Substitutions in a nanobody designed against the ribonuclease VapC

The nanobody covered a patch of the bacterial ribonuclease VapC where nonpolar side chains on a helix lay near loops bearing acidic residues. All structures and outcomes below were computed, by predicting each complex and assessing its interface, and none was measured.

Target sequence: MYMLDTNTCIYVLKNRSEKLRKKFKAIRSLCISSVTYGELCFGIENGDPRLKEERYAQLDRFTQRLLIDPWDEEAARQYGLIRAFLKREGKIIGNNDLLIAAHARSLDAVLVTNNTKEFSRVPDLTLEDWTEN

Starting nanobody: EVQLVESGGGLVQPGGSLRLSCAASGFTFGMFSMGWFRQAPGQEREFVAAISGTGRRADYSDSAEGRFTISRDNAKNTVYLQMNSLKPEDTGVYFCARLLDWRRPELVDVWGQGTQVTVSS

A model of the two together, with the target as the first chain:
Amino acid sequence: MYMLDTNTCIYVLKNRSEKLRKKFKAIRSLCISSVTYGELCFGIENGDPRLKEERYAQLDRFTQRLLIDPWDEEAARQYGLIRAFLKREGKIIGNNDLLIAAHARSLDAVLVTNNTKEFSRVPDLTLEDWTEN
Amino acid sequence: EVQLVESGGGLVQPGGSLRLSCAASGFTFGMFSMGWFRQAPGQEREFVAAISGTGRRADYSDSAEGRFTISRDNAKNTVYLQMNSLKPEDTGVYFCARLLDWRRPELVDVWGQGTQVTVSS
């Protein structure tokens, strides 16, 4: 299973790369956290009101090809473990990134992100960067 | 200090079973994937099994699949290898390992000292 972080979703929504299209076709199990979905919805609601309907239509088409996985009790247990570990190590990641890392670990999913420096602070979290940078 | 201490090795007849244990200390056990490797005399150390930090995912070598089961108890900081239907070719020193990623067993960051398993009539 592959889980996209919020920034990767934004990248995919704004860029039509041939490499991305091939990856979407090759992958059978693709998801986002409900936390990511909420962040995408926030981006639409906080953006230009004239684009709101168009951007929700775009988001709906994007999410038809993946699962929106609920952030649940098992994600919460991972959140506690990771947060305590990072505090003990004196390391920090962003609050929503921590929620997403916890969700990805709870599913043992590959996390797709371009923020590999931040997420690499979390052990036993497989990372892939699908951006072309 | 990170330590991995294996136990449960010994002499067993072909077709028999053994359960190996690895007691971990000095780190946050549930944050790391773990693995088992083995080394026969005169051979390189080879992958046997890996388990994710959550314990929900495991991967096995072709020779281990169907006969061996990796598991972990995060409350006890222990990883196990249940070995069934043992064969003489399973003979070797078995090492517990802390892995950076259970999908990439070549990325071992800490090794245990090993425990001898001998399968002989």
């Amino acid at each position: 299973m592959y889980m996209l972080d919020t920034n990767t979703c934004i990248y995919v929504l704004k860029n039509r790369s041939e490499k991305l299209r091939k990856k979407f076709k090759a992958i059978r199990s693709l998801c986002i956290s409900s936390v990511t979905y909420g962040e995408l919805c926030f981006g639409i609601e906080n953006g230009d009101p004239r684009l709101k309907e168009e951007r929700y239509a775009q988001l709906d088409r994007f999410t038809q090809r993946l699962l929106i996985d609920p952030w649940d009790e098992e994600a919460a247990r991972q959140y506690g473990l990771i947060r305590a570990f990072l505090k003990r190590e004196g390391k920090i990641i962003g609050n929503n990134d921590l929620l997403i890392a916890a969700h990805a670990r709870s599913l043992d999913a590959v996390l797709v992100t371009n923020n590999t420096k931040e997420f690499s602070r979390v052990p036993d979290l497989t990372l892939e960067d699908w951006t072309e940078n | 200090e990170v330590q991995l201490v294996e136990s449960g090795g010994g002499l067993v007849q072909p077709g028999g079973s053994l359960r190996l244990s690895c007691a971990a200390s000095g780190f946050t056990f549930g944050m790391f994937s773990m693995g088992w490797f083995r080394q026969a005399p005169g051979q390189e150390r080879e992958f046997v099994a890996a388990i994710s930090g959550t314990g929900r995912r495991a991967d096995y070598s072709d020779s281990a699949e169907g006969r061996f089961t990796i598991s972990r108890d995060n409350a006890k900081n222990t990883v196990y290898l249940q070995m069934n239907s043992l064969k003489p070719e399973d003979t070797g020193v078995y090492f517990c390992a802390r892995l950076l990623d259970w999908r990439r067993p070549e990325l071992v960051d800490v090794w245990g000292q090993g425990t001898q398993v001998t399968v002989s009539s």

Numbering runs sequentially along each chain rather than by an antibody scheme, and residues belong to the nanobody unless identified as the target's. Each design was made from and compared with the current lead, initially the starting nanobody.

The first substitution, T54->Y, replaced a CDR2 threonine that lay against target D108 and hydrogen-bonded to it. The prediction was a worse binder. No reliable pose emerged, but a tyrosine hydroxyl may reach too far to keep that bond.

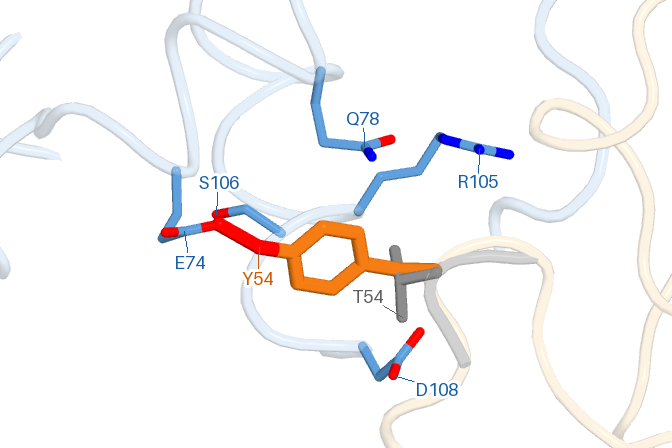
T54->Y near target R105, S106 and D108, with the old side chain gray, the new one orange and target residues blue. Only one of the repeated predictions is pictured each time, with dashes for its possible hydrogen bonds; only those that persist from model to model count as bonds in the text.

M31->L changed a CDR1 methionine that nestled among target L81, I82, F85, R105 and P123, its backbone hydrogen-bonded to that arginine. According to the prediction, the variant bound worse than the current lead. Its pose was uncertain, although leucine's forked end may suit this site less well than flexible methionine.

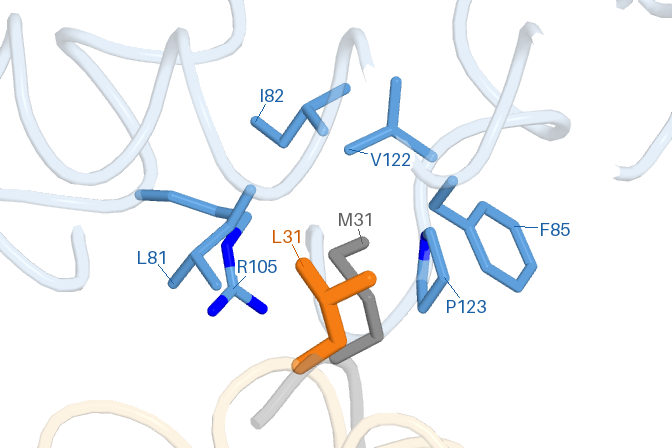
M31->L among target L81, I82, F85 and P123.

R57->H replaced a CDR2 arginine that rested against target D108. It seemed to leave predicted affinity about intact. Histidine kept the contact and hydrogen-bonded to the aspartate, apparently for little net benefit, and was not carried forward.

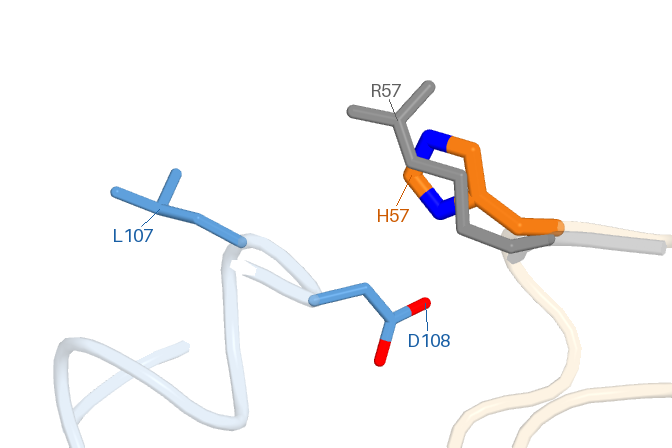
R57->H beside target L107 and D108.

M31->F put an aromatic ring where methionine had met the nonpolar cluster around target F85. The modeled complex suggested much looser binding than with the current lead. The variant could not be placed reliably, and the rigid ring was perhaps too wide for the site.

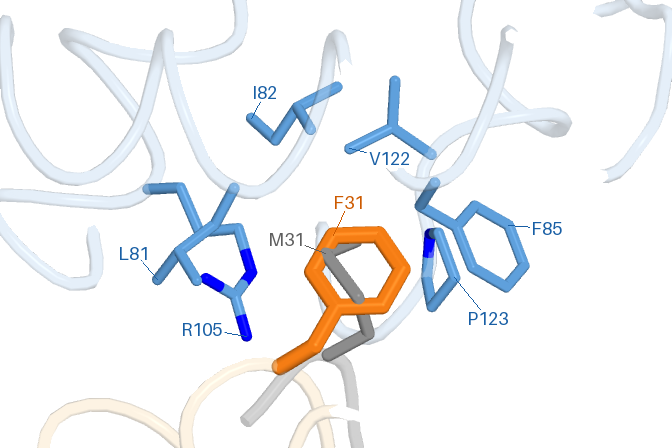
M31->F among target L81, I82, F85 and P123.

S52->K exchanged a CDR2 serine that hydrogen-bonded to target D108. With lysine, the nanobody ranked below the current lead as a predicted binder. Its contacts were uncertain, but the extra length may have outweighed the complementary charge.

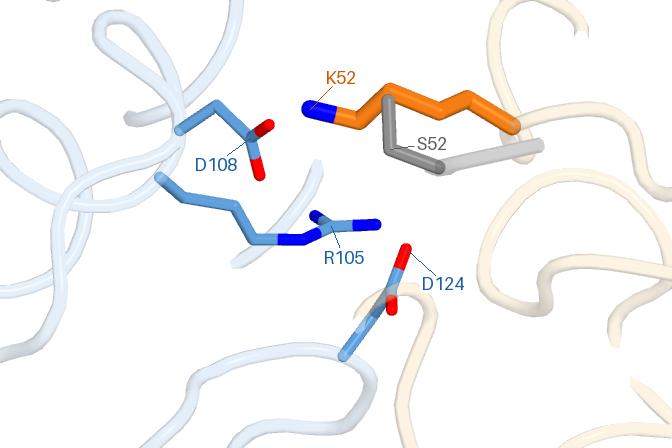
S52->K near target R105, D108 and D124.

M31->I introduced a beta-branched side chain where methionine had touched the nonpolar cluster and target R105. The computed result was essentially no change in binding, and methionine was retained. Isoleucine no longer leaned on target R105 but kept the backbone bond to it and the contacts with target L81, I82, F85 and P123. The contrast with leucine suggested that shape mattered as well as hydrophobicity.

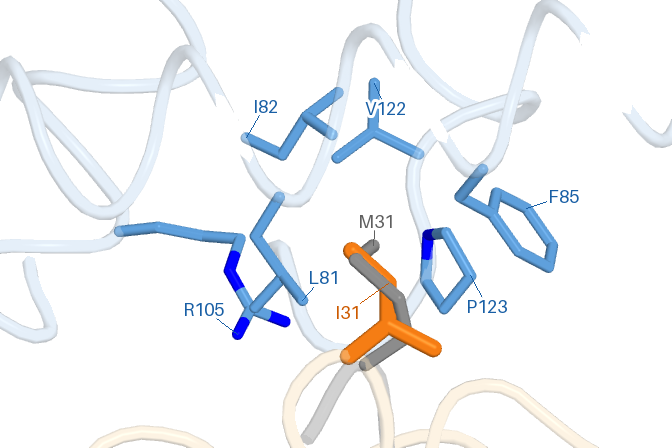
M31->I among target L81, I82, F85, R105 and P123.

R104->I altered a CDR3 arginine that had no persistent contact with the target. The variant was predicted to bind worse than the current lead. No dependable pose was obtained, and the contacts did not explain the loss.

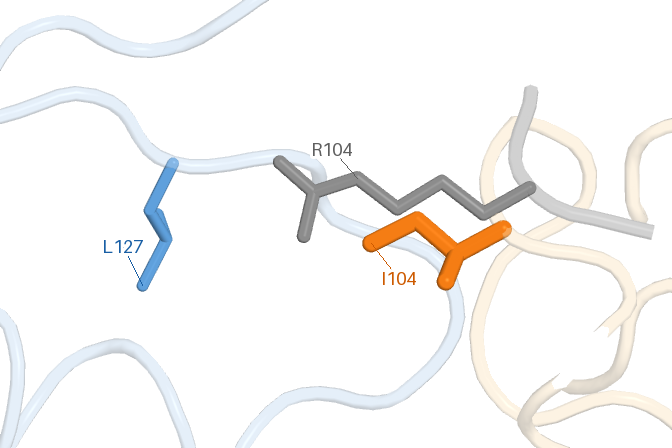
R104->I near target L127.

G30->E added a side chain in CDR1, where glycine had offered only a backbone hydrogen bond to target R105. It seemed to enhance predicted affinity, and this design became the current lead. Glutamate preserved the bond and lay against target L81, so its methylene groups probably extended the covered surface.

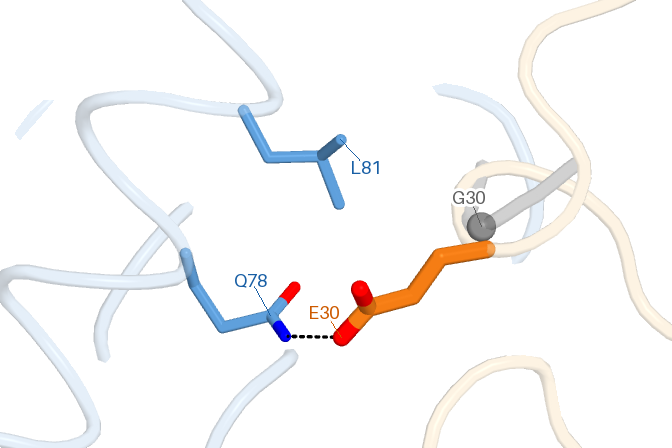
G30->E beside target Q78 and L81.

M31->F was then made with E30 present, replacing the methionine seated in the nonpolar cluster. Modeling suggested that it greatly loosened binding relative to the current lead. The pose was again unreliable, consistent with a poor fit that the neighboring glutamate did not relieve.

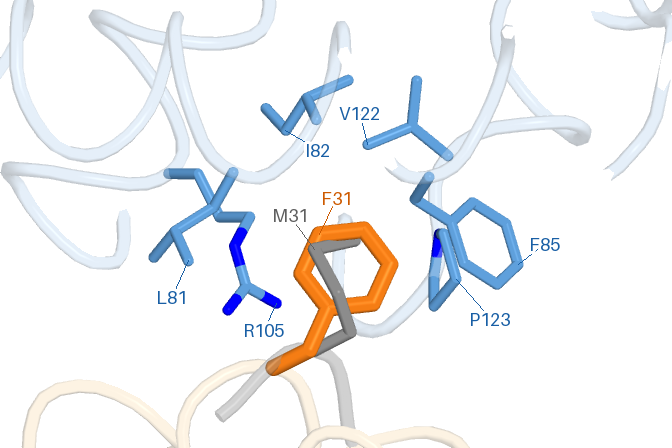
M31->F with target L81, F85, R105 and P123.

S52->K was also repeated on this background, removing the serine's hydrogen bond to target D108. The design likely ranked below the current lead in predicted binding. Lysine lay against the aspartate and formed a salt bridge, but hydrogen bonds were lost between the E30 backbone and target R105, T54 and target D108, and R56 and the backbone of target S106. Accommodating it probably displaced its neighbors.

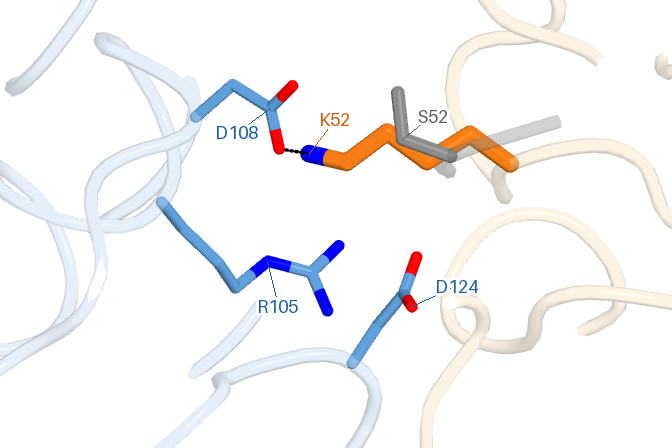
S52->K with target R105, D108 and D124.

W102->F put a smaller ring on a CDR3 residue whose backbone hydrogen-bonded to target D124. The prediction was no appreciable change in binding, and tryptophan stayed. The backbone bond survived, which may explain the tolerance, although S52 lost its hydrogen bond to target D108 and R103 its bond to target T126.

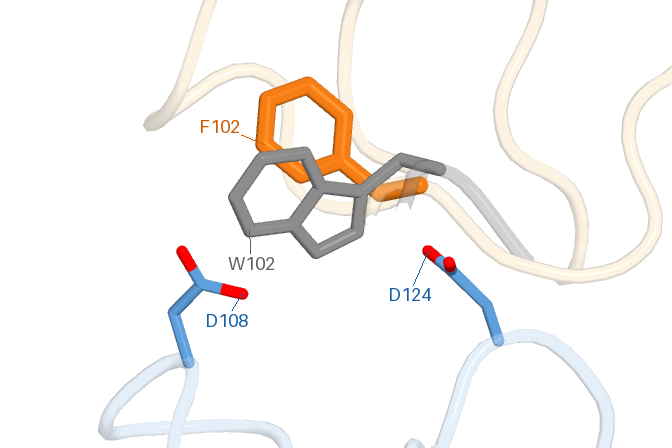
W102->F near target D108 and D124.

S33->Y enlarged a CDR1 serine that hydrogen-bonded to target D124. According to the prediction, the variant bound far worse than the current lead. Its placement was uncertain, but there was plausibly no room for a ring so near the target loop.

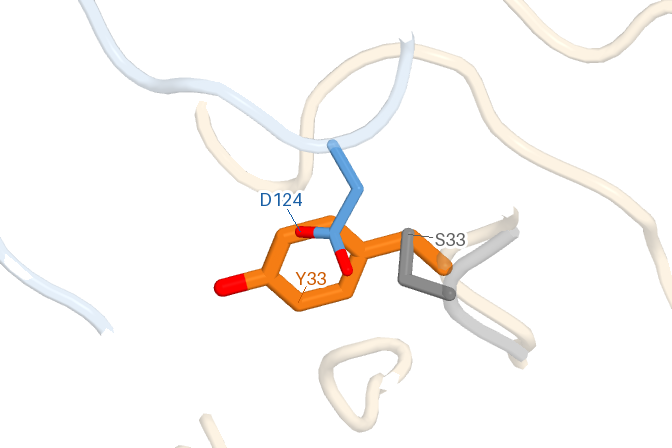
S33->Y beside target D124.

M31->R placed a charge where methionine had touched the nonpolar cluster and target R105. It appeared to diminish computed affinity sharply. No trustworthy pose resulted, and burying a positive group among nonpolar residues, next to another arginine, was presumably costly.

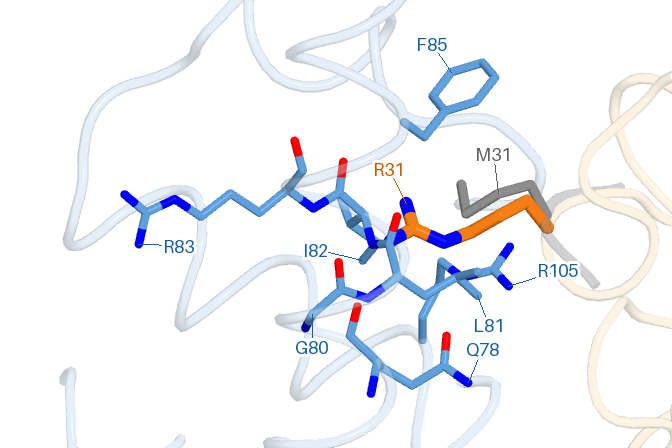
M31->R laid onto the earlier design's pose, with target L81, I82, F85 and R105.

G53->R replaced a CDR2 glycine whose backbone hydrogen-bonded to target D124. The model pointed to much weaker binding than with the current lead. The new contacts could not be established, but this position may need glycine's small size or backbone freedom.

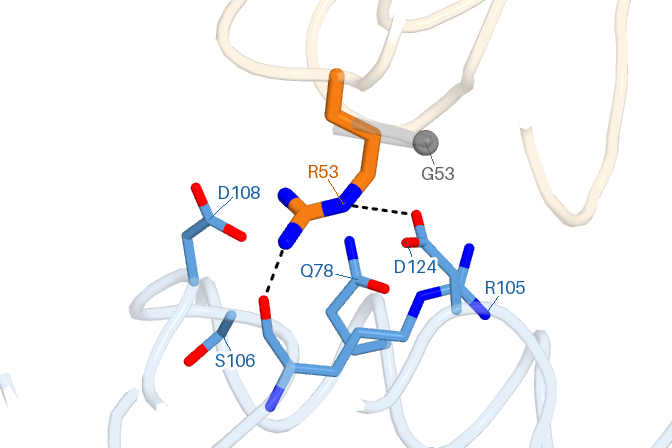
G53->R near target R105, S106, D108 and D124.

S52->R put a guanidinium group in place of the hydroxyl bonded to target D108. With it, the nanobody was expected to rank below the current lead as a binder. Arginine touched the aspartate and formed a salt bridge, while hydrogen bonds disappeared between the E30 backbone and target R105, the G53 backbone and target D124, and T54 and target D108. As with lysine, the ion pair apparently did not repay the disruption.

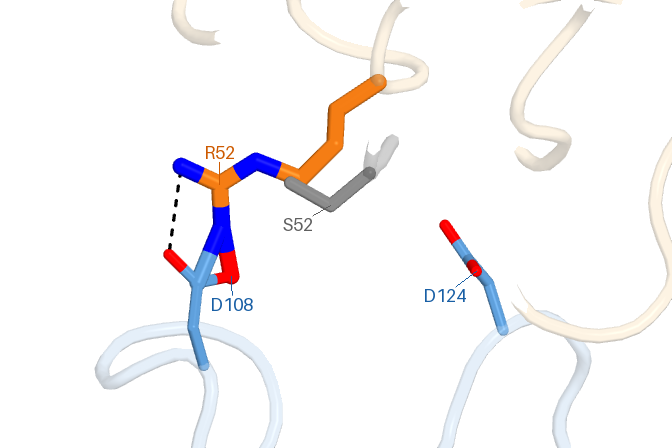
S52->R beside target D108 and D124.

R57->S shortened the CDR2 side chain that leaned on target D108. The prediction was a far better binder, which became the current lead. Serine stayed against the aspartate and hydrogen-bonded to it through both side chain and backbone. Since histidine had gained a side-chain bond without benefit, the advantage probably came from a closer approach that let the backbone engage.

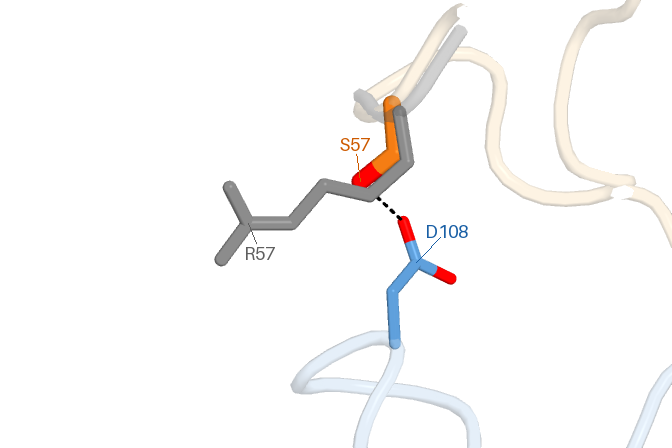
R57->S beside target D108.

R103->H changed a CDR3 arginine that lay across target V110 and T126, hydrogen-bonding to that threonine and to the backbone of target D108. The variant was predicted to bind worse than the current lead. Histidine kept only the interactions with target T126, probably being too short to reach the others.

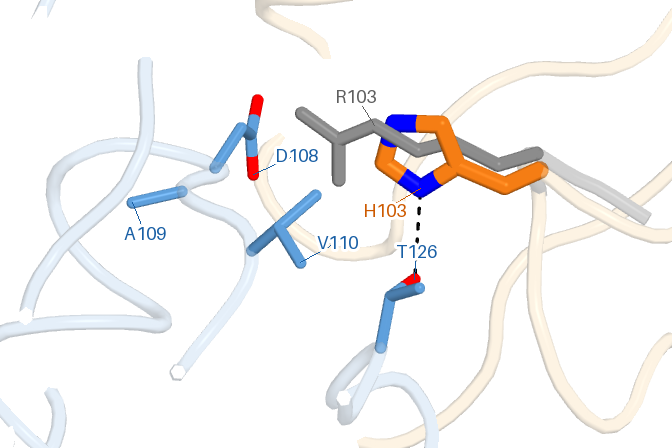
R103->H near target D108, V110 and T126.

S33->G removed the CDR1 side chain that hydrogen-bonded to target D124. It seemed to enhance modeled affinity, and the design became the current lead. Glycine only grazed the aspartate, but W102 now rested against it, while R56 lost its bond to the backbone of target S106. Together with the tyrosine result, this suggested that space at position 33 was worth more than a hydroxyl.

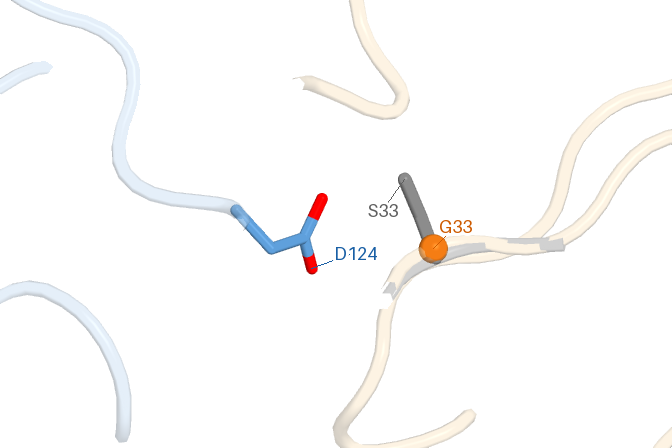
S33->G beside target D124.

The best design overall carried G30->E/S33->G/R57->S. It was predicted to bind far better than the starting nanobody, and its interface was modeled with confidence. In it, E30 also hydrogen-bonded to target Q78, and the backbone of L100 paired with that of target D124.

Final nanobody: EVQLVESGGGLVQPGGSLRLSCAASGFTFEMFGMGWFRQAPGQEREFVAAISGTGRSADYSDSAEGRFTISRDNAKNTVYLQMNSLKPEDTGVYFCARLLDWRRPELVDVWGQGTQVTVSS

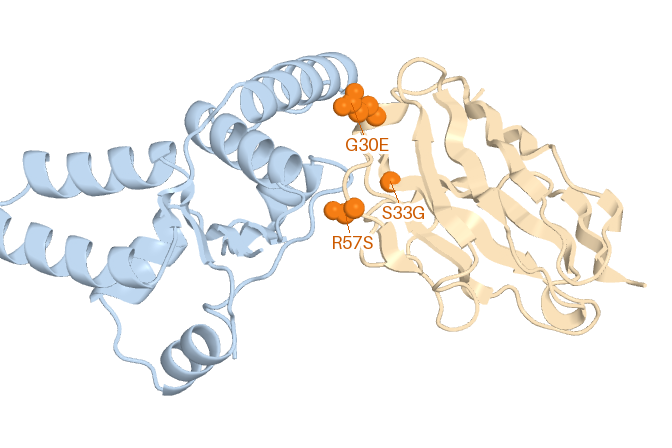
The final complex, with the target pale blue, the nanobody pale orange and the side chains that differ from the start as orange spheres.

On the target's helical surface, the predictions favored methionine or isoleucine at nanobody position 31, against target L81, I82, F85 and P123, with glutamate at position 30 extending the contact. Around target D108 they favored short hydroxyl-bearing residues, namely S52, T54 and S57. Near target D124 they preferred glycine at positions 33 and 53, with hydrogen bonds supplied by the nanobody backbone. In CDR3 they accepted tryptophan or phenylalanine at 102, favored the reach of arginine at 103, and preferred arginine to isoleucine at 104. They argued against leucine and especially phenylalanine or arginine at 31, bulky residues at 33, 53 and 54, and long cations at 52, where a salt bridge came at the expense of surrounding hydrogen bonds.